Target: the alkyl hydroperoxide reductase subunit C/thiol specific antioxidant domain-containing protein from Flammeovirga, possibly a single domain of it.

Target sequence: METFELRNYKGQVHRFQFENALIVFLPTVSSKLDKEHLHLLKKQMKVITKHVQNIFVIVHQNEEEISKVLKKKNFPFPILADSKARIAKQLQCYLLPIGIVQRSSFLYNINGALLFRKTFMSNIEEHFEFIYSPTE

Starting minibinder sequence: MDKLEILLELVLRELEDYAEENGEEKEEEDEDEFYDLLEKFFKKYAKKVGVKEGMAQDIISALHAKAFRNGGANIRAAKAYIKAILAEVRKQQ

Folding the sequences together gives this model.
């Protein structure tokens, strides 16, 4: 299983795999929809962590761009810069020829199997539909 | 890509009309008001043209972030970004 490495907007290195995790792609953190998405992730964290151990947010902005918006705010999950969209391209949520990352959520179990995928959708609550499923 | 091209052209015209009424150099101090403006224009046309609402929202987010970066937080920056996307889309022909 491939291990990825990205930096958050504070420069800290994070290593992760597509296993036992919710992987969230955001086109930016700058809009009110993006900020609402982050808030909901924080609000629902206890429920999300009944399904998977980790949450990673991967943003199509560099560290400086993210830092300008989030400043000193702290989140209980990594918010990682991927300005070249390397990870999003690998998961096919990077739109060509436009060159944007699609808002997407991927839920991977402990074995790395994809259990849930949501892409696009203006209603961000749809990205959280997995929380209503049994955790078994 | 014809649907996305049509949508972007329509939104570009809305921004041009807005600029005629308010000026190209108008700077939105409230980021949320600028997002709402972009959202208004995209939502007006996205469904009729057949572009998925989620895709429109992702474009709005990218456009918003671009227009409030590098001192281009205004209608001029938004128009320039849309024109750049249109140019890129048309190269794929």
């Amino acid at each position: 299983m491939e291990t990825f490495e990205l930096r958050n907007y504070k420069g800290q290195v994070h290593r992760f795999q597509f296993e036992n995790a919710l992987i969230v792609f955001l086109p930016t953190v700058s809009s009110k929809l993006d900020k609402e998405h982050l808030h909901l992730l924080k609000k629902q964290m206890k429920v999300i962590t009944k399904h998977v151990q980790n949450i990673f947010v991967i943003v199509h902005q560099n560290e400086e761009e993210i830092s300008k918006v989030l400043k000193k705010k702290n989140f209980p999950f990594p918010i990682l810069a991927d300005s070249k969209a390397r990870i999003a391209k690998q998961l096919q949520c990077y739109l060509l020829p436009i060159g944007i990352v699609q808002r997407s959520s991927f839920l991977y179990n402990i074995n790395g199997a994809l259990l849930f995928r949501k892409t696009f959708m203006s209603n961000i609550e749809e990205h959280f539909e997995f929380i209503y499923s049994p955790t078994e | 890509m014809d649907k996305l091209e049509i949508l972007l052209e329509l939104v570009l015209r809305e921004l041009e009309d807005y600029a005629e009424e308010n000026g190209e150099e108008k700077e939105e101090e409230d980021e949320d008001e600028f997002y709402d403006l972009l959202e208004k224009f995209f939502k007006k046309y996205a469904k009729k043209v057949g572009v998925k609402e989620g895709m429109a929202q992702d474009i709005i987010s990218a456009l918003h972030a671009k227009a409030f970066r590098n001192g281009g937080a205004n209608i001029r920056a938004a128009k320039a970004y849309i024109k750049a996307i249109l140019a890129e889309v048309r190269k794929q022909q």

Every structure and binding outcome described here comes from computational prediction, not from measurement.

## Step 1: Position 32

Problem: The template, meaning the best design so far, is initially the starting binder. How does mutating its D to W at position 32 affect predicted binding strength?

Solution: Predicted strength decreases, so the template stays. Binder D32, in helix 2, rests against target K32, while the variant cannot be placed reliably on the target. A small acid probably suits this lysine better than a bulky, neutral ring.

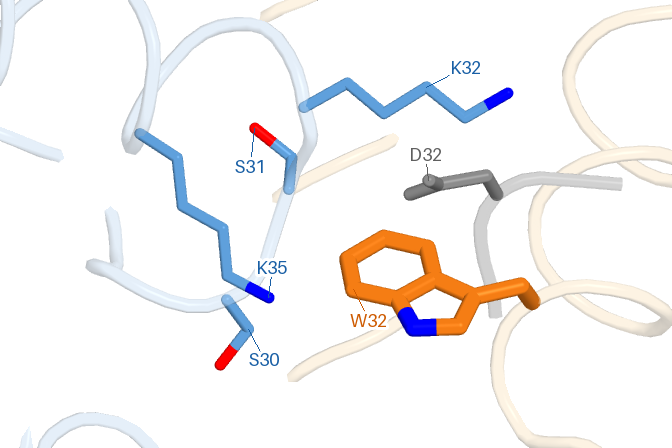
D to W at position 32 near target S31, K32 and K35, with the old side chain gray, the new one orange and target residues blue. In every panel, a dashed line is a polar contact in that particular model; the description keeps to bonds found in a majority of the models.

## Step 2: Position 58

Problem: With D to A at position 58, is the binder predicted to hold the target more tightly than the template does?

Solution: No, less tightly, and the mutation is dropped. Binder D58, in helix 3, touches target Q102 and hydrogen-bonds to the backbone of target R103. Alanine's side chain cannot make that bond, which may be why no dependable binding arrangement emerges.

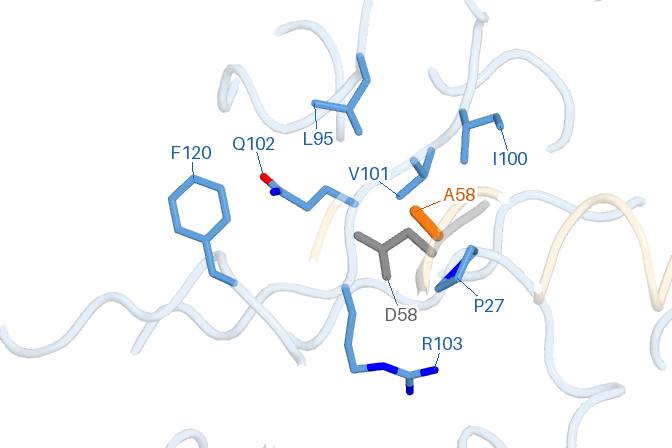
D to A at position 58, with target P27, Q102 and R103.

## Step 3: Position 31

Problem: Would E to T at position 31 make a stronger or a weaker candidate for binding?

Solution: Weaker, the prediction suggests, so the template stands. Binder E31, in helix 2, forms a salt bridge with target K35. Threonine is shorter and uncharged, and the variant's placement becomes uncertain, plausibly for want of that pairing.

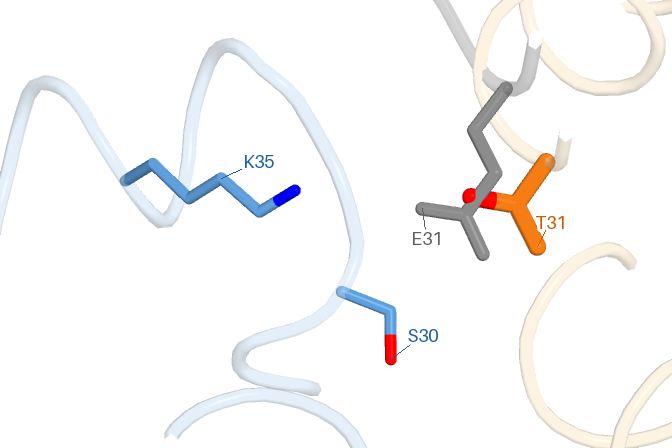
E to T at position 31, with target S30 and K35.

## Step 4: Positions 69 and 88

Problem: Does predicted binding get worse or better with R to E at position 69 and E to K at position 88?

Solution: Better, most likely, and both mutations enter the template. Binder loop residue 69 gives up a salt bridge with target E65, leaving like charges close together, but gains a backbone hydrogen bond with target K68. In helix 4, binder residue 88 grazed target P97 and now brushes I98 too. These mixed changes do not clearly explain the gain, and neither mutation can be credited alone.

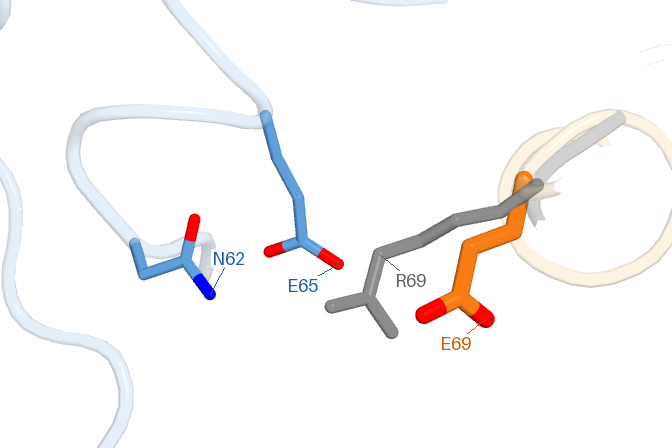
R to E at position 69, with target N62 and E65.

## Step 5: Position 35

Problem: What impact does Y to D at position 35 have on predicted binding strength?

Solution: Predicted strength increases greatly, and this variant becomes the template. Binder Y35, in helix 2, lay against target S31 and K32. D35 keeps the K32 contact and hydrogen-bonds to its backbone, while binder H64 newly meets target S30 and hydrogen-bonds to the backbone there. A compact acid probably complements the lysine and lets the binder settle closer.

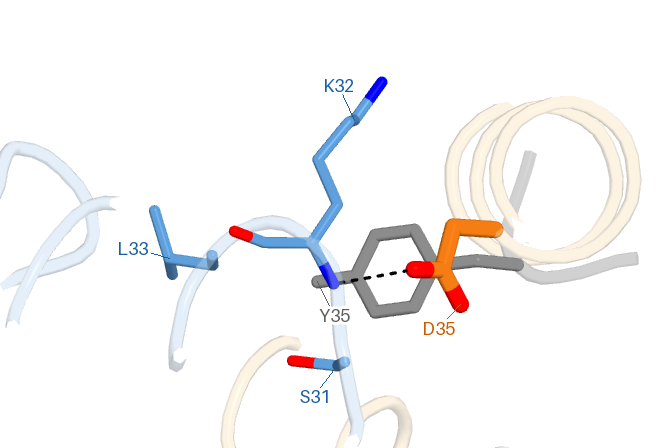
Y to D at position 35, with target S31, K32 and L33.

## Step 6: Position 52

Problem: Is a variant with K to M at position 52 expected to bind more tightly than the template?

Solution: No, less tightly, so K52 stays. Either side chain in this binder loop leans on target F120. Elsewhere, the backbone hydrogen bond between binder E69 and target K68 disappears. Losing the lysine's charge may matter, but the local contacts offer no explanation.

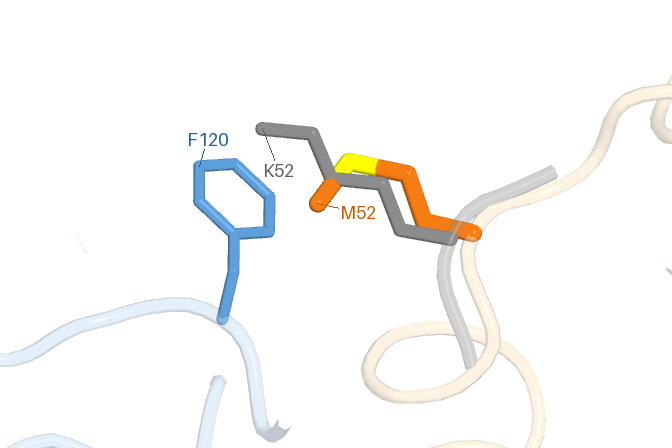
K to M at position 52, with target F120.

## Step 7: Positions 32, 64 and 65

Problem: Would D to N at position 32, H to Y at position 64 and A to M at position 65 give a stronger or a weaker candidate?

Solution: Much weaker, it seems from the prediction, and none is kept. In the template, binder D32 meets target K32, while in helix 3 binder H64 meets target S30 and S31 and binder A65 meets target T28. The variant finds no trustworthy placement. The lost charge, crowding by larger side chains, or both could be responsible.

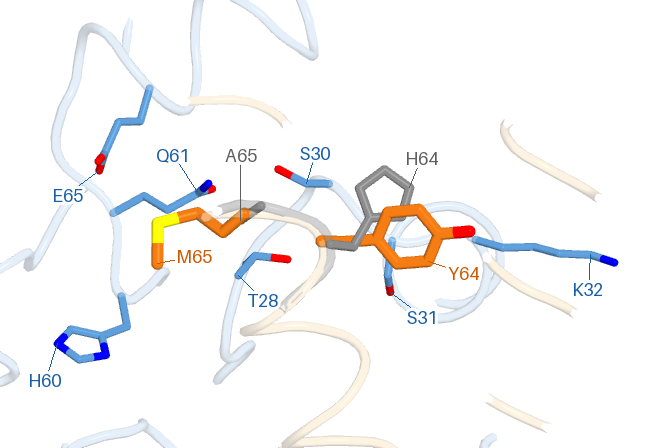
A to M at position 65 and H to Y at position 64, with target T28, S30, S31 and Q61.

## Step 8: Positions 55, 64 and 65

Problem: Is predicted binding worse or better with M to I at position 55, H to I at position 64 and A to S at position 65?

Solution: Better, most likely, and these helix 3 mutations all join the template. Binder I55 reaches target L95 and F120, where methionine was touching only L95. Binder I64 still meets target S30 but gives up histidine's hydrogen bond and S31 contact. Binder S65 stays against target T28 and adds a hydrogen bond to target Q61.

Nearby, binder D58 gains contact with target P27, and binder S61 meets target T28 through a contact and a backbone hydrogen bond. The helix appears to sit more snugly, though the credit belongs to the set.

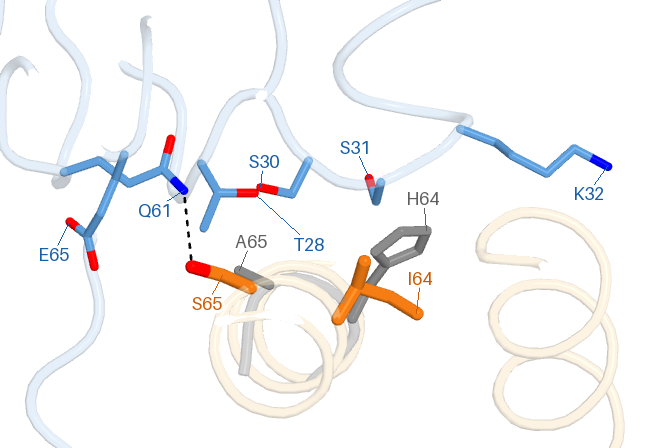
A to S at position 65 and H to I at position 64, with target T28, S30 and Q61.

## Step 9: Positions 58, 59 and 81

Problem: How do D to Y at position 58, I to W at position 59 and Y to I at position 81 affect predicted binding strength?

Solution: Predicted strength decreases sharply, so the template holds. Binder D58 was bonded to the backbone of target R103, binder I59 nestled against target I98 and I100, and binder Y81, in helix 4, skimmed I100. The variant has no credible docked position. Large rings may crowd helix 3, and step 2 already suggests that replacing D58 is costly.

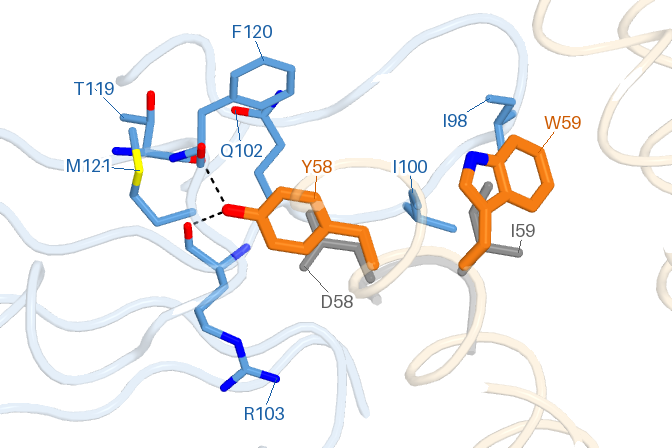
D to Y at position 58 and I to W at position 59, with target I98, I100, Q102 and R103.

## Step 10: Positions 13, 48 and 62

Problem: With R to E at position 13, K to E at position 48 and A to V at position 62, is predicted binding tighter?

Solution: No, about as tight, and the template remains. Binder positions 13 and 48, in helices 1 and 2, make no lasting target contact with either charge. Binder residue 62, in helix 3, touches target I100 as alanine or valine.

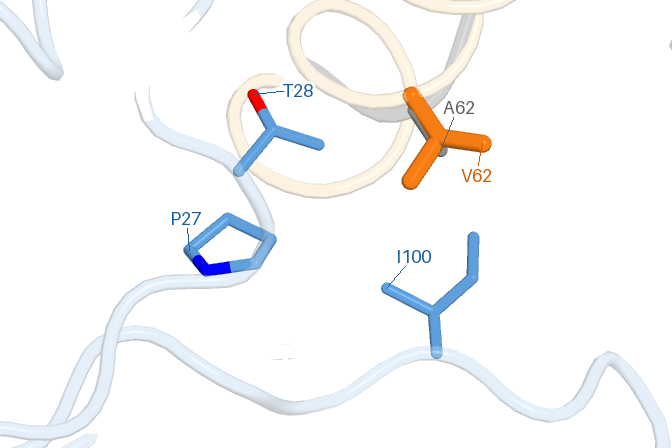
A to V at position 62, with target P27, T28 and I100.

## Step 11: Position 53

Problem: Would E to D at position 53 make a stronger or a weaker candidate?

Solution: Neither; its predicted binding seems equivalent, so E53 stays. The shorter acid in helix 3 loses touch with target S122, while binder I64 picks up target S31. The S122 contact looks dispensable.

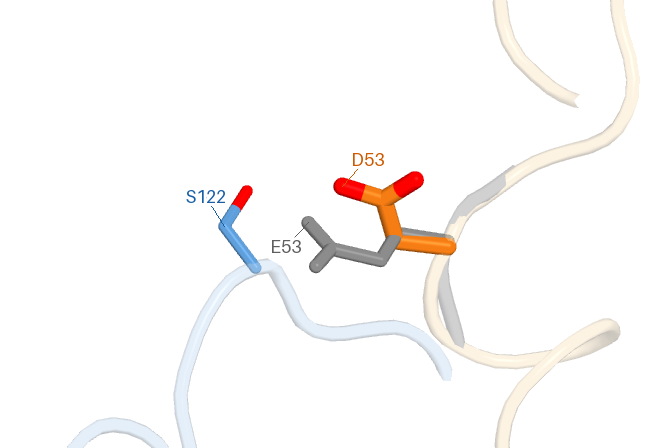
E to D at position 53, with target S122.

## Step 12: Position 81

Problem: Does predicted binding get worse or better with Y to M at position 81?

Solution: Worse, most likely, and the mutation is discarded. Binder Y81 only skims target I100, and methionine makes no consistent contact. So light a touch hardly explains the drop; the ring may also support the binder's own fold.

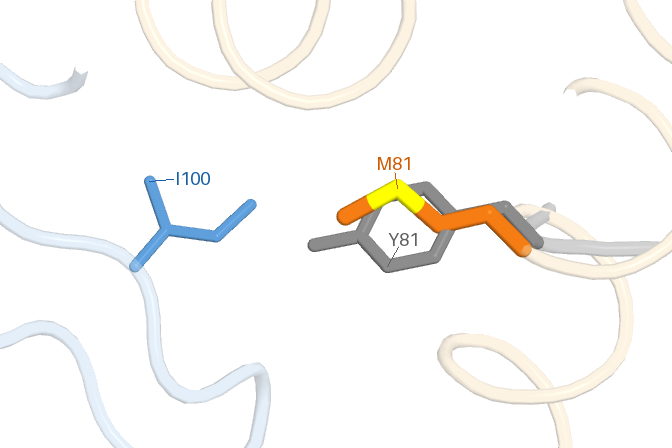
Y to M at position 81, with target I100.

## Step 13: Positions 34 and 42

Problem: What is the predicted impact of F to L at position 34 and F to A at position 42?

Solution: Predicted binding strength decreases greatly, and neither mutation is kept. These helix 2 positions make no persistent target contact before or after, yet the binder shifts. Binder E31, D32 and Q57 lose target K35, K32 and L33, respectively. Binder D58 gains a salt bridge with target R103, and binder A62 reaches target P27, evidently without compensating. The phenylalanines may brace the binder's core.

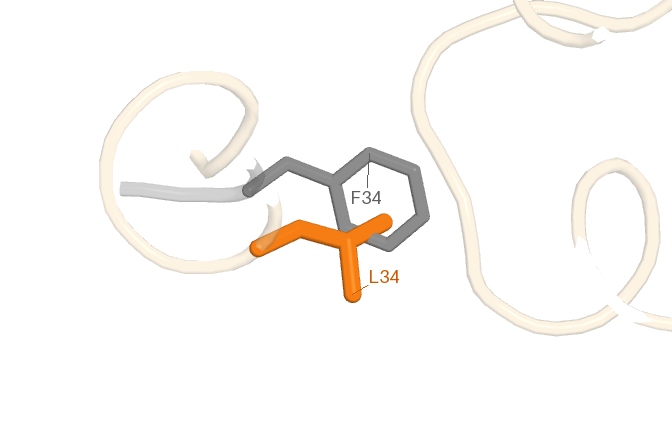
F to L at position 34, with no target residue near enough to draw.

## Step 14: Positions 8 and 89

Problem: Are L to F at position 8 and V to A at position 89 predicted to tighten binding?

Solution: No, they loosen it greatly, so the template stands. Binder F8, in helix 1, brushes target I98, which leucine did not reliably reach. In helix 4, binder A89 keeps valine's faint contact with target P97 but loses I98. Binder I64 gains target S31. Such small changes leave the drop unexplained, though disturbed internal packing is possible.

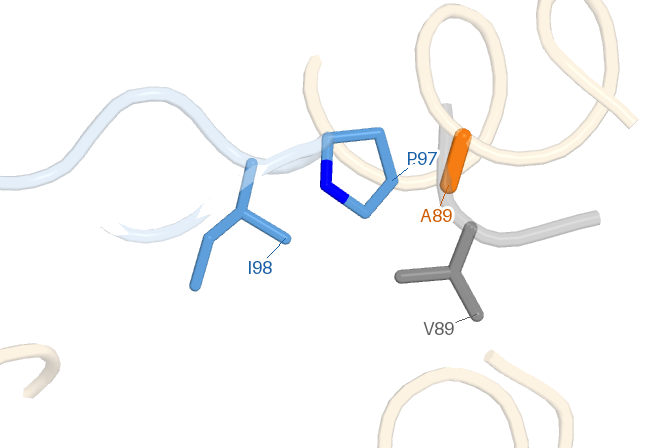
V to A at position 89, with target P97 and I98.

## Step 15: Positions 62 and 68

Problem: Would A to V at position 62 and F to L at position 68 give a stronger or a weaker candidate?

Solution: Neither; the prediction is about level, and the template remains. Binder V62 still meets target I100. In helix 3, binder L68 lightly touches target S30, K68 and V69, where phenylalanine grazed only K68. Binder I64 gains target S31, while binder I59 loses target I100 and binder E69 loses its bond to target K68. The exchanges may cancel out.

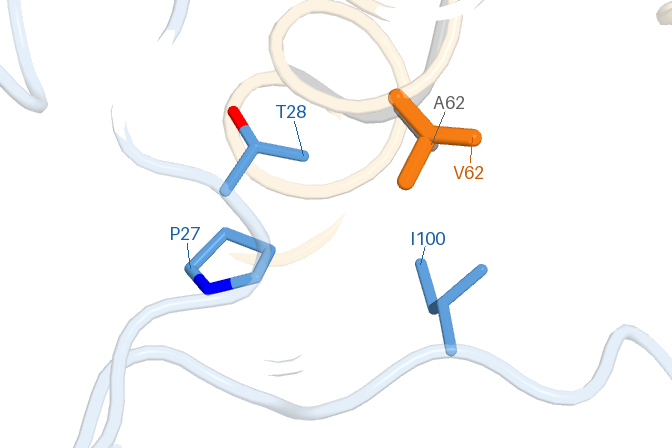
A to V at position 62, with target P27, T28 and I100.

## Step 16: Positions 8, 49 and 53

Problem: Is predicted binding worse or better with L to F at position 8, V to S at position 49 and E to D at position 53?

Solution: Much worse, most likely, and none is adopted. Binder F8 now presses against target I98, position 49 in helix 2 still has no stable target contact, and binder D53 retains target S122. Binder I59 loses target I100 as binder I64 gains target S31. Since D53 alone was neutral, suspicion falls on S49 or on F8, which also featured in step 14.

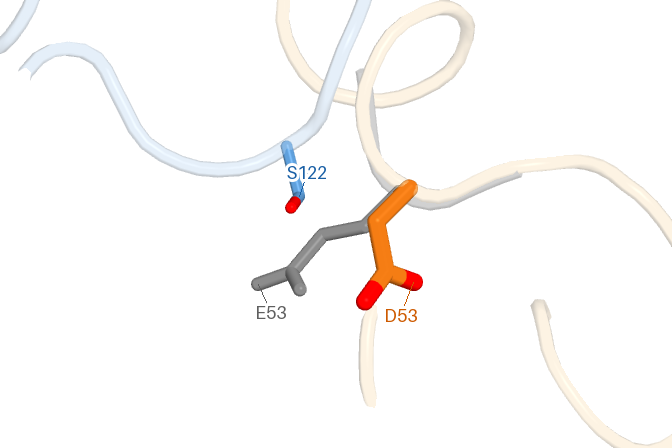
E to D at position 53, with target S122.

## Step 17: Position 62

Problem: How does A to V at position 62, by itself, affect predicted binding strength?

Solution: Predicted strength is essentially unaffected, so A62 stays. Either small hydrophobic side chain fits against target I100. Binder I64 gains target S31, and binder E69 loses its backbone bond to target K68, so losing that bond probably does not explain step 6 by itself.

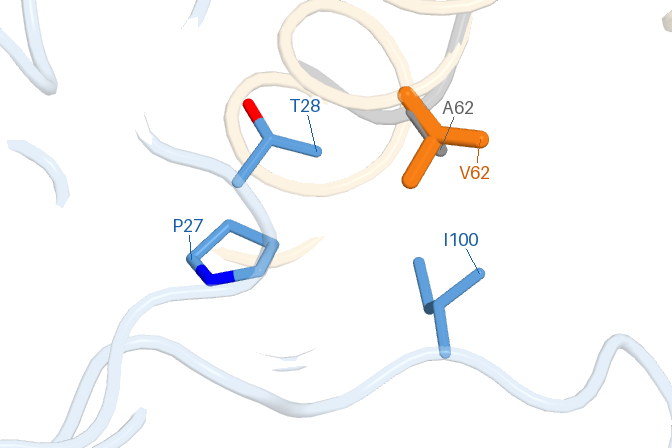
A to V at position 62, with target P27, T28 and I100.

## Step 18: Position 83

Problem: With K to R at position 83, is the binder expected to hold on more tightly?

Solution: No, about as tightly, and the template is unchanged. This helix 4 position keeps its positive charge and does not engage the target in either form. New contacts from binder I64 to target S31 and binder V89 to target P97 bring no clear benefit.

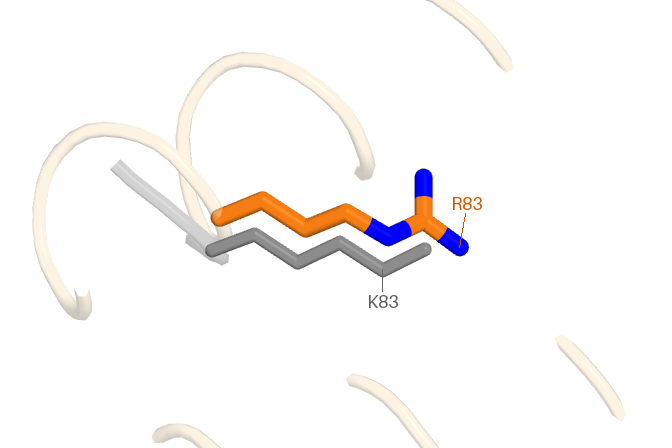
K to R at position 83, with no target residue near enough to draw.

## What the predictions favor

The best design overall is the template from step 8, which carries the mutations of steps 4, 5 and 8. It is predicted to bind far better than the starting design, with a confidently modelled interface.

Final sequence: MDKLEILLELVLRELEDYAEENGEEKEEEDEDEFDDLLEKFFKKYAKKVGVKEGIAQDIISALISKAFENGGANIRAAKAYIKAILAKVRKQQ

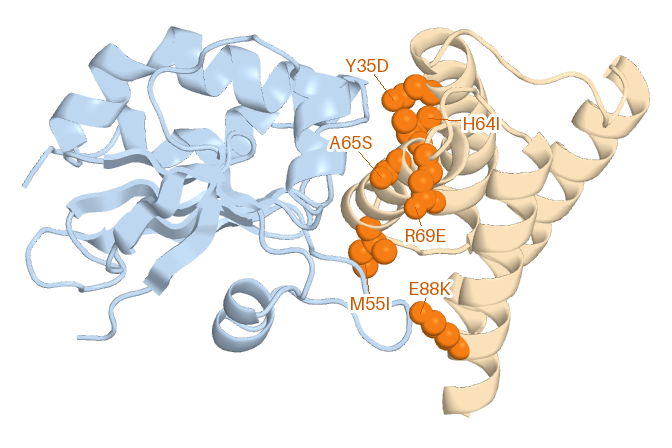
The whole final complex, with the target pale blue, the binder pale orange and side chains that differ from the start as orange spheres.

The predictions favor acidic residues on binder helix 2, facing target K32 and K35. Binder E31 and D36 form salt bridges, D32 rests against target K32, and D35, the most rewarding mutation tested alone, bonds to that lysine's backbone.

Along helix 3, they favor compact polar side chains: binder D58 for the backbone of target R103, binder S61 for target T28, S31 and D34, and binder S65 for target Q61. Aliphatic residues cover other surfaces, with binder I55 on target L95 and F120, binder I59 on target I98 and I100, alanine or valine at binder position 62 on I100, and binder I64 on target S30. Binder L4, I85, K88 and Q92 flank target P97 and I98.

The predictions argue against removing the acids at binder positions 31, 32 and 58, or replacing binder K52 or Y81 with methionine. Combinations that put bulky residues on the contact face of helix 3 also fare poorly. So do those altering binder L8, F34, F42, V49 and V89, hydrophobic residues that have little or no target contact but may hold the binding helices in place.